A tryptophan on a loop of the target sat at the heart of this binding site, surrounded by side chains from both chains of an antibody Fv. The target was a DUF2188 domain-containing protein from Enterobacterales. All structures here were computed, and every verdict on binding reflects the quality of a predicted interface, untested by experiment.

Target sequence: MVQYNDGKTVSIQSDGWYGLDSLQKTADAACKQYGKSKATYTHSANANPHLPTGTGVQNTMWECE

Starting antibody: VH: EVQLVESGGGVVQPGGSLRLSCAASGFTFSLSGMHWVRQAPGKGLEWVSVIMSDGSTKYYADSVKGRFSISRDDSKNSLYLQMNSLRTEDTALYYCAKAVEARYGGIYFDSSAMDVWGQGTTVTVSS VL: QSVLTQPPSASGTPGQRVTISCSGSSSNIGDHEVNWYQQLPGTAPKLLIYSNNNRPSGVPDRFSGSKSGTSASLAISGLQSEDEADYYCAALDDSSTLVFGGGTKLTVL

A model of the two together, with the target as the first chain:
């Protein structure tokens, strides 16, 4: 689920069902809303910072090109 | 030590019902997605269902939609599969499996991967 | 159809390199990560490879995975007799289900 999109940076929140290859379509579509062509994954962070790193819901961060 | 122990298998006639259970230990059950996978005698693996850590997001294979219901009770570290309207083609060994926290070089995930499996419980649907 | 196709069998001799293919479509392997499982006779499956090319702890580095387009490959180098097993690829599809390949029986001659 897209949480943030300004056409430069996209944030997509996932419960871990879909991995990075799976999320690429969603990220690209978000970038295309601002006239960009594709997204590049940069990093992830826990949506809940109190959980062990890499567990639970993740915010995945992407840059539009 | 992560352990998964399935139970509740048995012999049932077509149209019957069974409820499978999976007792989990050695990890934080409430933070992991959980799967059922089955294997018919002499055949390959067939994914059946997943329930995510939120307890409400569930997916099913087309072959079982409308007949099977996955659930979890985090207070009991237990996963369940309610199987209704059973058919002979549901005959299989049913495995419980834990989703991996997909992590590589940092934070990312792919809970479709299953890193710990139980030994399975046998369901036989015989006319 | 979201079926992943594997050769039904493969073989090699100790020390050789063997590859097992997994052919899918744009709606599964093309869009999603590939995992691989080893199943020794009479045992539960074991995760060998996840997210296309990552090895879980305890899996030897002679096992490797790769993905290109709508196909994936598991490579086993330095083949050993204990590698005799069934091997399955798996991927999500666009309809939120998980699909397994049909499996490959590897024989070590």
């Amino acid at each position: 689920m897209v949480q943030y999109n300004d056409g430069k940076t996209v944030s997509i929140q996932s419960d871990g069902w879909y991995g990075l290859d799976s999320l690429q379509k969603t990220a690209d579509a978000a970038c295309k809303q601002y006239g960009k062509s594709k997204a590049t994954y940069t990093h992830s962070a826990n949506a809940n910072p109190h959980l062990p790193t890499g567990t639970g819901v993740q915010n995945t961060m992407w840059e539009c090109e | 030590e992560v352990q998964l122990v399935e139970s509740g298998g048995g012999v049932v006639q077509p149209g019957g019902s069974l409820r499978l259970s999976c007792a989990a230990s050695g990890f934080t059950f409430s933070l992991s997605g959980m799967h059922w996978v089955r294997q018919a005698p002499g055949k390959g693996l067939e994914w059946v269902s997943v329930i995510m850590s939120d307890g409400s997001t569930k997916y099913y294979a087309d072959s079982v939609k409308g007949r099977f219901s996955i659930s979890r009770d985090d207070s009991k570290n237990s996963l369940y599969l309610q199987m209704n309207s059973l058919r002979t083609e549901d005959t299989a060994l049913y495995y419980c499996a834990k989703a991996v926290e997909a992590r590589y070089g940092g934070i990312y995930f792919d809970s479709s991967a299953m890193d710990v499996w139980g030994q399975g419980t046998t369901v036989t649907v015989s006319s | 159809q979201s079926v992943l196709t594997q050769p039904p069998s493969a073989s090699g001799t100790p020390g050789q390199r063997v590859t097992i293919s997994c052919s899918g479509s744009s709606s599964n392997i093309g869009d999603h990560e590939v995992n691989w499982y080893q199943q020794l006779p009479g045992t539960a499956p074991k995760l060998l490879i996840y997210s296309n090319n990552n090895r879980p702890s305890g899996v030897p580095d002679r096992f490797s995975g790769s993905k290109s387009g709508t196909s994936a490959s598991l490579a086993i180098s330095g083949l050993q007799s204990e590698d005799e097993a069934d091997y399955y690829c798996a991927a999500l599809d666009d309809s939120s289900t998980l699909v397994f390949g049909g499996g490959t029986k590897l024989t070590v001659l």

Numbering runs sequentially along each chain rather than following an antibody scheme. Antibody residues are marked heavy or light, and all others belong to the target.

That tryptophan, Trp17, lay against heavy His35, Trp47, Val50, Met52, Tyr59 and Ser112, and against light Leu92. The light chain also met Tyr18 and the adjoining helix at Asp21, Ser22 and Lys25. This design was the first baseline, the running best against which each trial was judged.

## Trial 1: heavy Ser112

With heavy S112Y, the antibody was expected to bind about as well as the baseline. This CDR-H3 serine rested against Trp17, and tyrosine did the same. Elsewhere, heavy Arg103 gained a backbone hydrogen bond with Gly54, while light His32 and Ser96 each lost some contact with Tyr18. Gains and losses may have cancelled, and serine stayed.

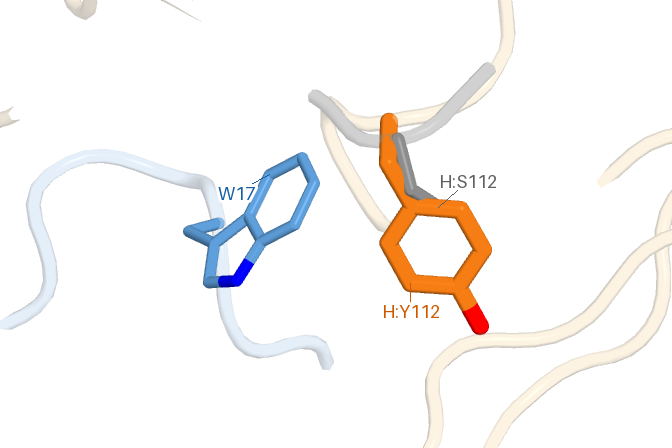
Heavy S112Y beside Trp17, with the old side chain in gray, the new one in orange and the target in blue. Each close-up shows one of several predicted models, with close polar atoms joined by dashes; the text counts only contacts that most of the models share.

## Trial 2: light Glu33

Light E33I left predicted binding essentially unchanged. The CDR-L1 glutamate had hydrogen-bonded to Ser22 and the backbone of Leu20 and Asp21, at the price of sitting near Asp21's negative charge. Isoleucine merely touched Asp21, and the salt bridge from light Lys67 to that residue disappeared. Relief from repulsion may have offset the lost bonds. The replacement was not kept.

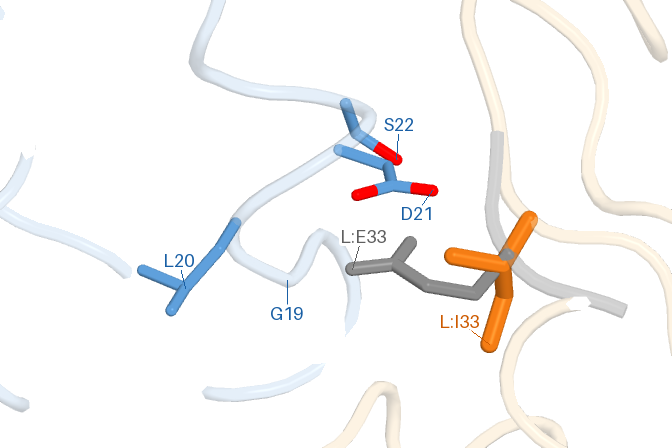
Light E33I with Gly19, Leu20, Asp21 and Ser22.

## Trial 3: heavy Leu31

The heavy L31Q variant was expected to be neither a stronger nor a weaker binder. Leucine in CDR-H1 only grazed Thr55, whereas glutamine leaned on Pro52. Exchanging one peripheral contact for another apparently mattered little, and the baseline stood.

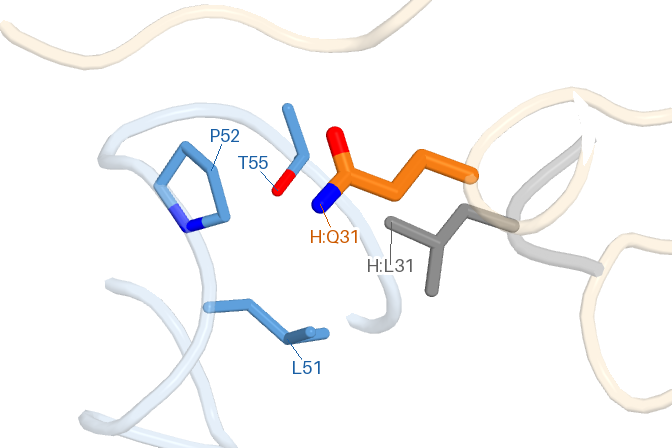
Heavy L31Q near Leu51, Pro52 and Thr55.

## Trial 4: light His32

Light H32F was expected to give a weaker binder and was discarded. Histidine lay against Tyr18 and Ser22 and hydrogen-bonded to the latter. Phenylalanine offers a ring without the nitrogens needed for that bond, a plausible cause, although the variant could not be placed reliably on the target.

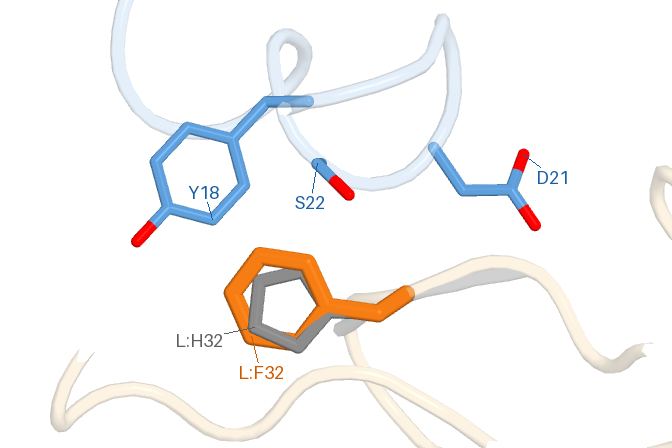
Light H32F laid onto the earlier design's pose, with Tyr18, Asp21 and Ser22.

## Trial 5: heavy Asp110

Heavy D110S produced what was expected to be a much stronger binder. The CDR-H3 aspartate had only brushed Gly16, Trp17 and Gly19. Serine hydrogen-bonded to the backbone of Trp17, and nearby heavy Tyr108 gained contact with Thr60. A carboxylate is costly to strip of water without a partner, so a small neutral hydroxyl probably suited this spot better. The variant became the baseline.

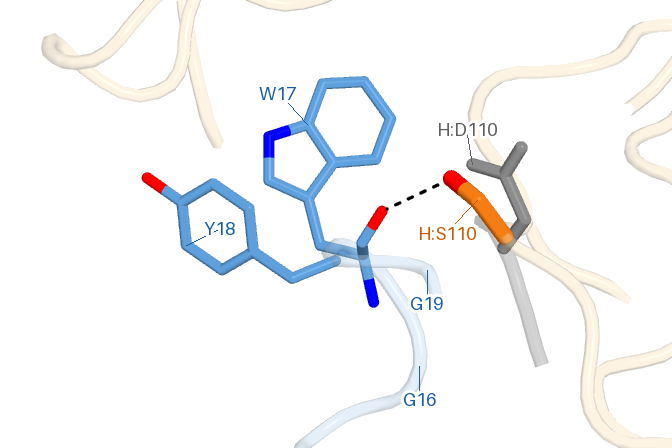
Heavy D110S alongside Gly16, Trp17, Tyr18 and Gly19.

## Trial 6: heavy Glu101

No real change in binding was predicted for heavy E101R. Glutamate had no consistent contact with the target, while arginine reached Thr55 but formed no salt bridge. Charge seemed unimportant at this CDR-H3 position, and glutamate was retained.

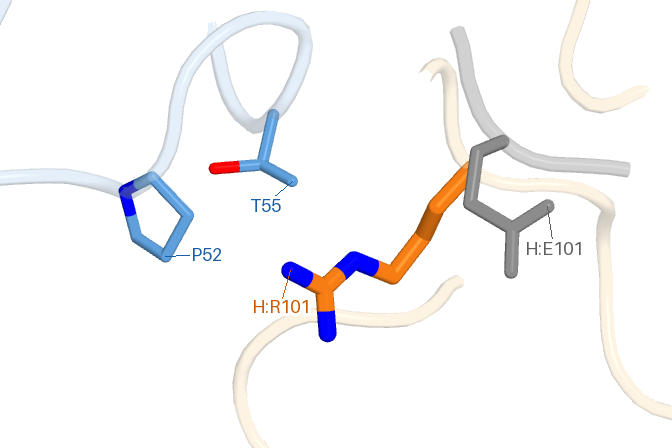
Heavy E101R with Pro52 and Thr55.

## Trial 7: heavy Arg103

Heavy R103Y was expected to be a comparable binder to the baseline. Arginine in CDR-H3 skimmed Ser44, Ala45, Thr53, Gly54 and Gln58. Tyrosine settled against Ser44, Thr53 and Gly54, and heavy Tyr108 picked up Tyr41. The added contact brought no evident benefit, so the replacement was not carried forward.

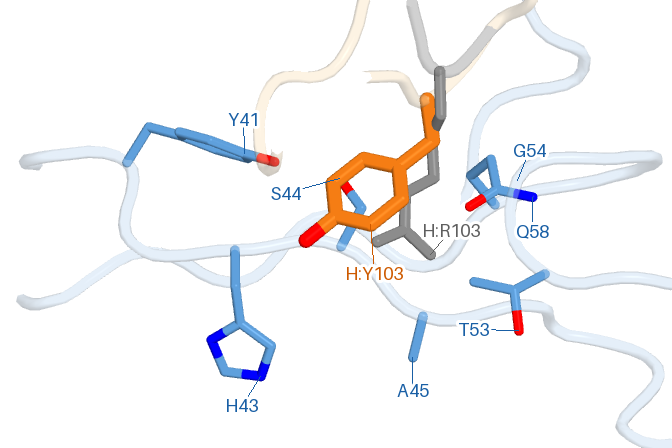
Heavy R103Y among target residues including Tyr41, Ser44, Thr53, Gly54 and Gln58.

## Trial 8: heavy Tyr108

A weaker binder was expected from heavy Y108S. In the baseline, this CDR-H3 tyrosine nestled among Gly16, Tyr18, Gly19, Leu20, Gln58 and Thr60, hydrogen-bonding to Ser14 and the Tyr18 backbone. Serine made no lasting contact, presumably because its hydroxyl had no ring to carry it across the gap. Tyrosine stayed.

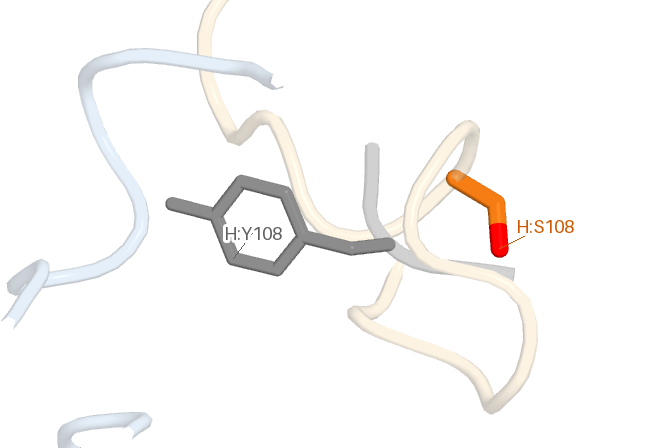
Heavy Y108S, with the old binder laid onto the new pose and no target residue close enough to draw.

## Trial 9: heavy Arg103

With heavy R103I, the design was expected to be a stronger binder. Isoleucine replaced arginine's glancing contacts with packing against Gly54 and Gln58. Tyrosine had also removed the charge and added packing, so the advantage probably lay in how a compact, branched side chain fitted near Gln58. Heavy R103I joined D110S in the baseline.

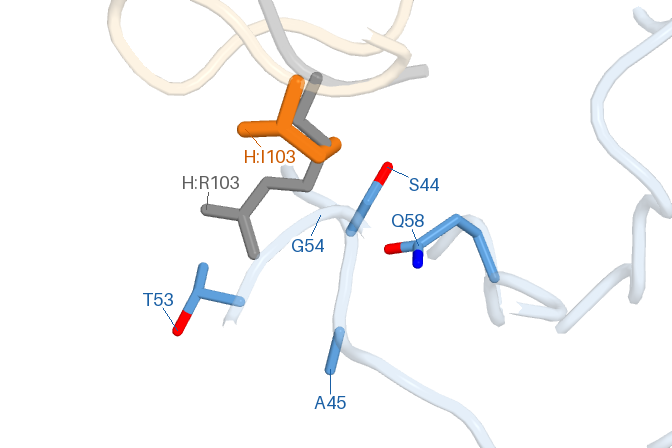
Heavy R103I with Ser44, Ala45, Thr53, Gly54 and Gln58.

## Trial 10: light Leu92

The light L92F variant was expected to be a far weaker binder. Leucine in CDR-L3 fitted against both Trp17 and Tyr18. With phenylalanine, no dependable arrangement of the complex emerged, so crowding by the larger, rigid ring is only an inference. The baseline kept leucine.

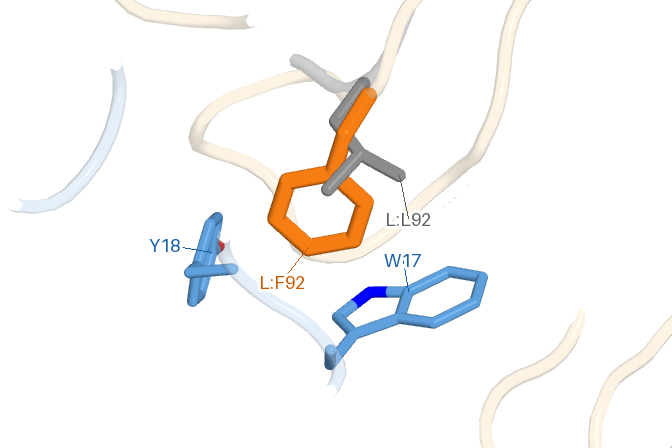
Light L92F laid onto the earlier design's pose, beside Trp17 and Tyr18.

## Trial 11: light Glu33

Light E33N was expected to make a much weaker binder and was set aside. Asparagine preserved the packing on Gly19 and Asp21 and the bonds to the Leu20 and Asp21 backbone, and it removed the charge repulsion. The hydrogen bond to Ser22 was lost, as was the bond from the light Ser96 backbone to Tyr18. Yet isoleucine had given up the Ser22 bond harmlessly on an earlier baseline, so the contacts do not fully explain so large a drop.

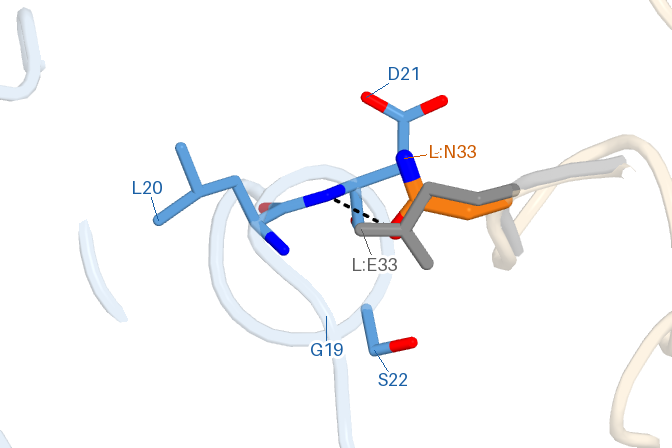
Light E33N next to Gly19, Leu20, Asp21 and Ser22.

## Trial 12: heavy Tyr108

Heavy Y108S, now on the baseline containing heavy Ile103, was expected to be a far weaker binder. Of the tyrosine's broad network, serine retained only contact with Leu20. Heavy Met52 also lost Gly16, heavy Tyr59 its hydrogen bond to Asp15, and light Ser96 its backbone bond to Trp17. These wider losses suggest that the tyrosine helped seat the whole interface. The replacement was rejected.

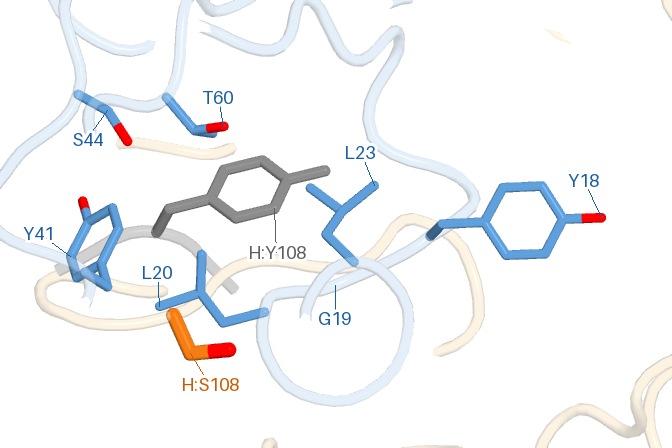
Heavy Y108S with target residues including Tyr18, Leu20, Tyr41 and Thr60.

## Trial 13: light Asp31

For light D31F, the expectation was a weaker binder. Phenylalanine kept the backbone hydrogen bond with Ser22 and lay against Ser22 and Lys25, but it could not reproduce aspartate's salt bridge to Lys25. The light Ser96 backbone also lost its bond to Tyr18. Extra nonpolar contact seemed a poor trade for a charge pair, and aspartate remained.

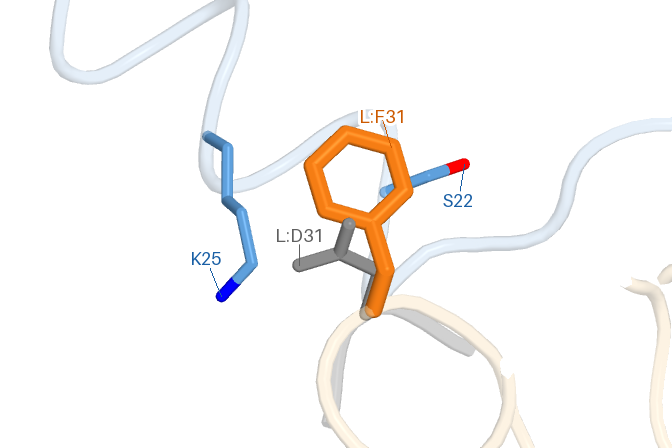
Light D31F beside Ser22 and Lys25.

## Trial 14: heavy Ser111

Heavy S111L was expected to yield a stronger binder. Both residues bonded backbone to backbone with Gly16, but leucine swapped serine's side-chain hydrogen bond for packing against that glycine. Heavy Thr57 gained contact with Asp15, while heavy Met52 lost Gly16. Glycine leaves its backbone exposed, and covering it with a nonpolar side chain may have been worth more than the bond. The replacement entered the baseline.

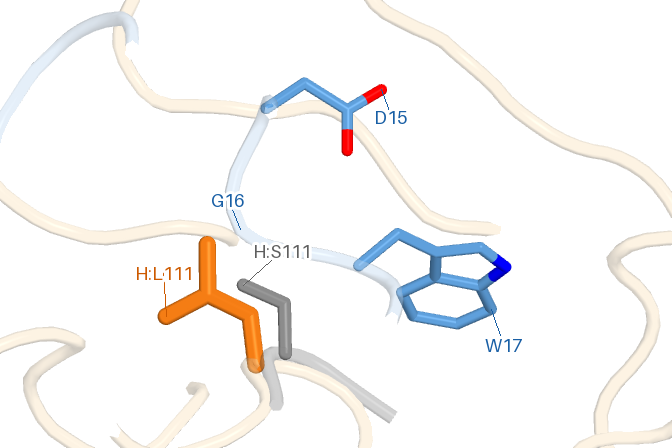
Heavy S111L with Asp15, Gly16 and Trp17.

## Trial 15: light Ser96

An antibody carrying light S96N was expected to be a weaker binder. The CDR-L3 serine bonded to Trp17 and Tyr18 through its backbone, and to Tyr18 through its side chain. Asparagine kept all but the backbone bond to Tyr18, perhaps because its bulk nudged the loop. Serine was retained.

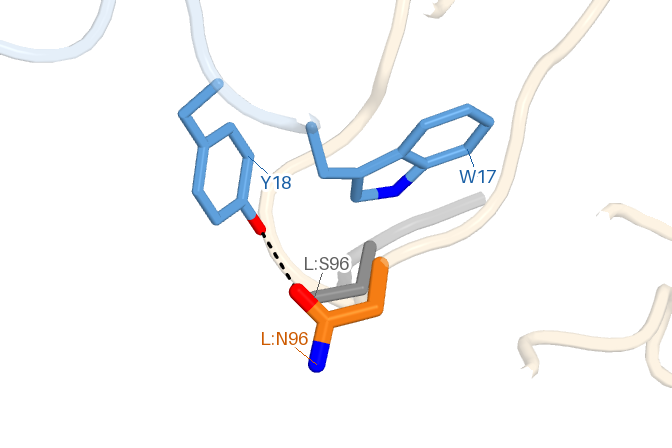
Light S96N next to Trp17 and Tyr18.

## Trial 16: heavy Phe109

Heavy F109I led to a design expected to be a weaker binder, and it was dropped. Either side chain only just reached Gly16. Around it, heavy Ala102 gained contacts with Gly54 and Gln58, while heavy Thr57, Ile103 and Tyr108 lost packing on Asp15, Thr53 and Gly16, respectively. The phenylalanine may have acted indirectly by supporting the shape of CDR-H3.

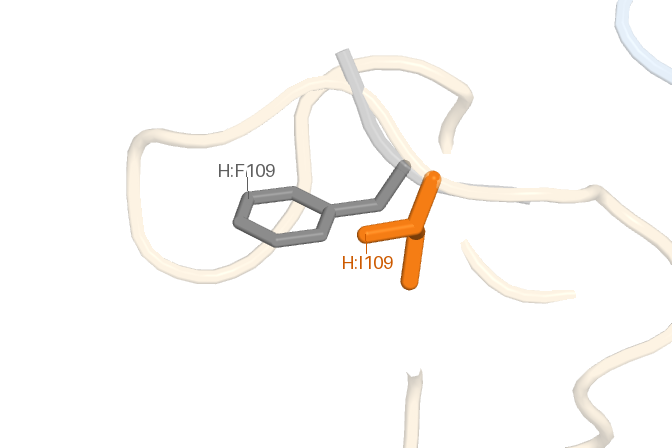
Heavy F109I, with no target residue near enough to draw.

## Trial 17: heavy Tyr108

A much weaker binder was expected with heavy Y108R. The baseline tyrosine stretched from Ser14 and Leu20 to Gln58 and Thr60, with its backbone now bonded to Tyr41. The arginine variant gave no trustworthy structure from which to read contacts. Together with the serine trials, this suggests that neither length nor a hydroxyl could stand in for the aromatic side chain. The baseline was unchanged.

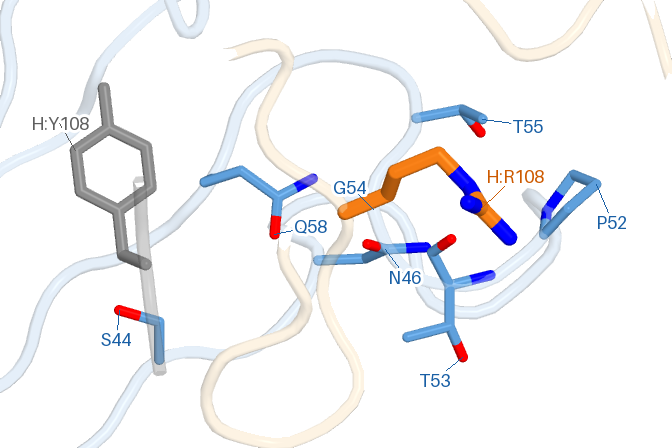
Heavy Y108R laid onto the earlier design's pose, with target residues including Ser44, Thr53, Gly54 and Gln58.

## The resulting design

The best design carried heavy R103I+D110S+S111L, all in CDR-H3. It was expected to be a far stronger binder than the starting antibody, and its interface was predicted with confidence.

Final antibody: VH: EVQLVESGGGVVQPGGSLRLSCAASGFTFSLSGMHWVRQAPGKGLEWVSVIMSDGSTKYYADSVKGRFSISRDDSKNSLYLQMNSLRTEDTALYYCAKAVEAIYGGIYFSLSAMDVWGQGTTVTVSS VL: QSVLTQPPSASGTPGQRVTISCSGSSSNIGDHEVNWYQQLPGTAPKLLIYSNNNRPSGVPDRFSGSKSGTSASLAISGLQSEDEADYYCAALDDSSTLVFGGGTKLTVL

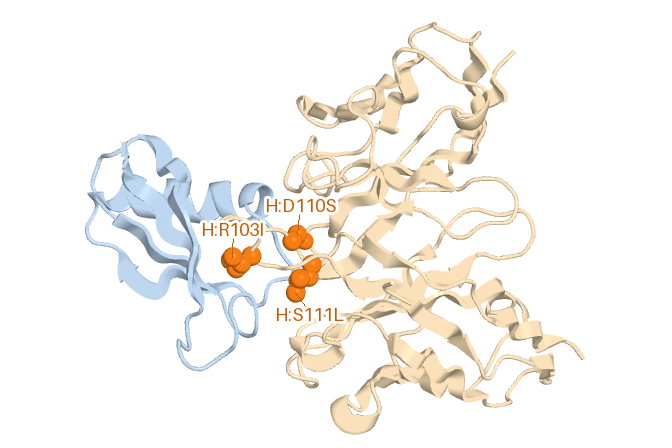
The whole final complex, with the target in pale blue, the antibody in pale orange and the side chains that differ from the start as orange spheres.

## What this target wanted

The predictions favored a binder that enclosed Trp17 with heavy His35, Trp47, Val50, Met52 and Tyr59, plus a leucine at light 92, and that laid a tyrosine at heavy 108 across the neighboring surface. Around that tyrosine they preferred a branched nonpolar residue at heavy 103 against Gly54 and Gln58, a small neutral hydrogen-bonding residue at heavy 110 for the Trp17 backbone, and leucine at heavy 111 over Gly16. Phenylalanine was preferred to isoleucine at heavy 109 despite scarcely meeting the target.

On the light chain, they favored keeping the polar contacts: light Asp31 with Lys25, light His32 with Ser22, and light Ser96 with Trp17 and Tyr18. Light Glu33 tolerated isoleucine on one baseline but not asparagine on another.

The predictions argued against phenylalanine at light 31, 32 or 92, asparagine at light 96, aspartate at heavy 110, and serine or arginine at heavy 108. The replacements tried at heavy 31, 101 and 112 made little predicted difference, so a new contact alone was no sign of a better design.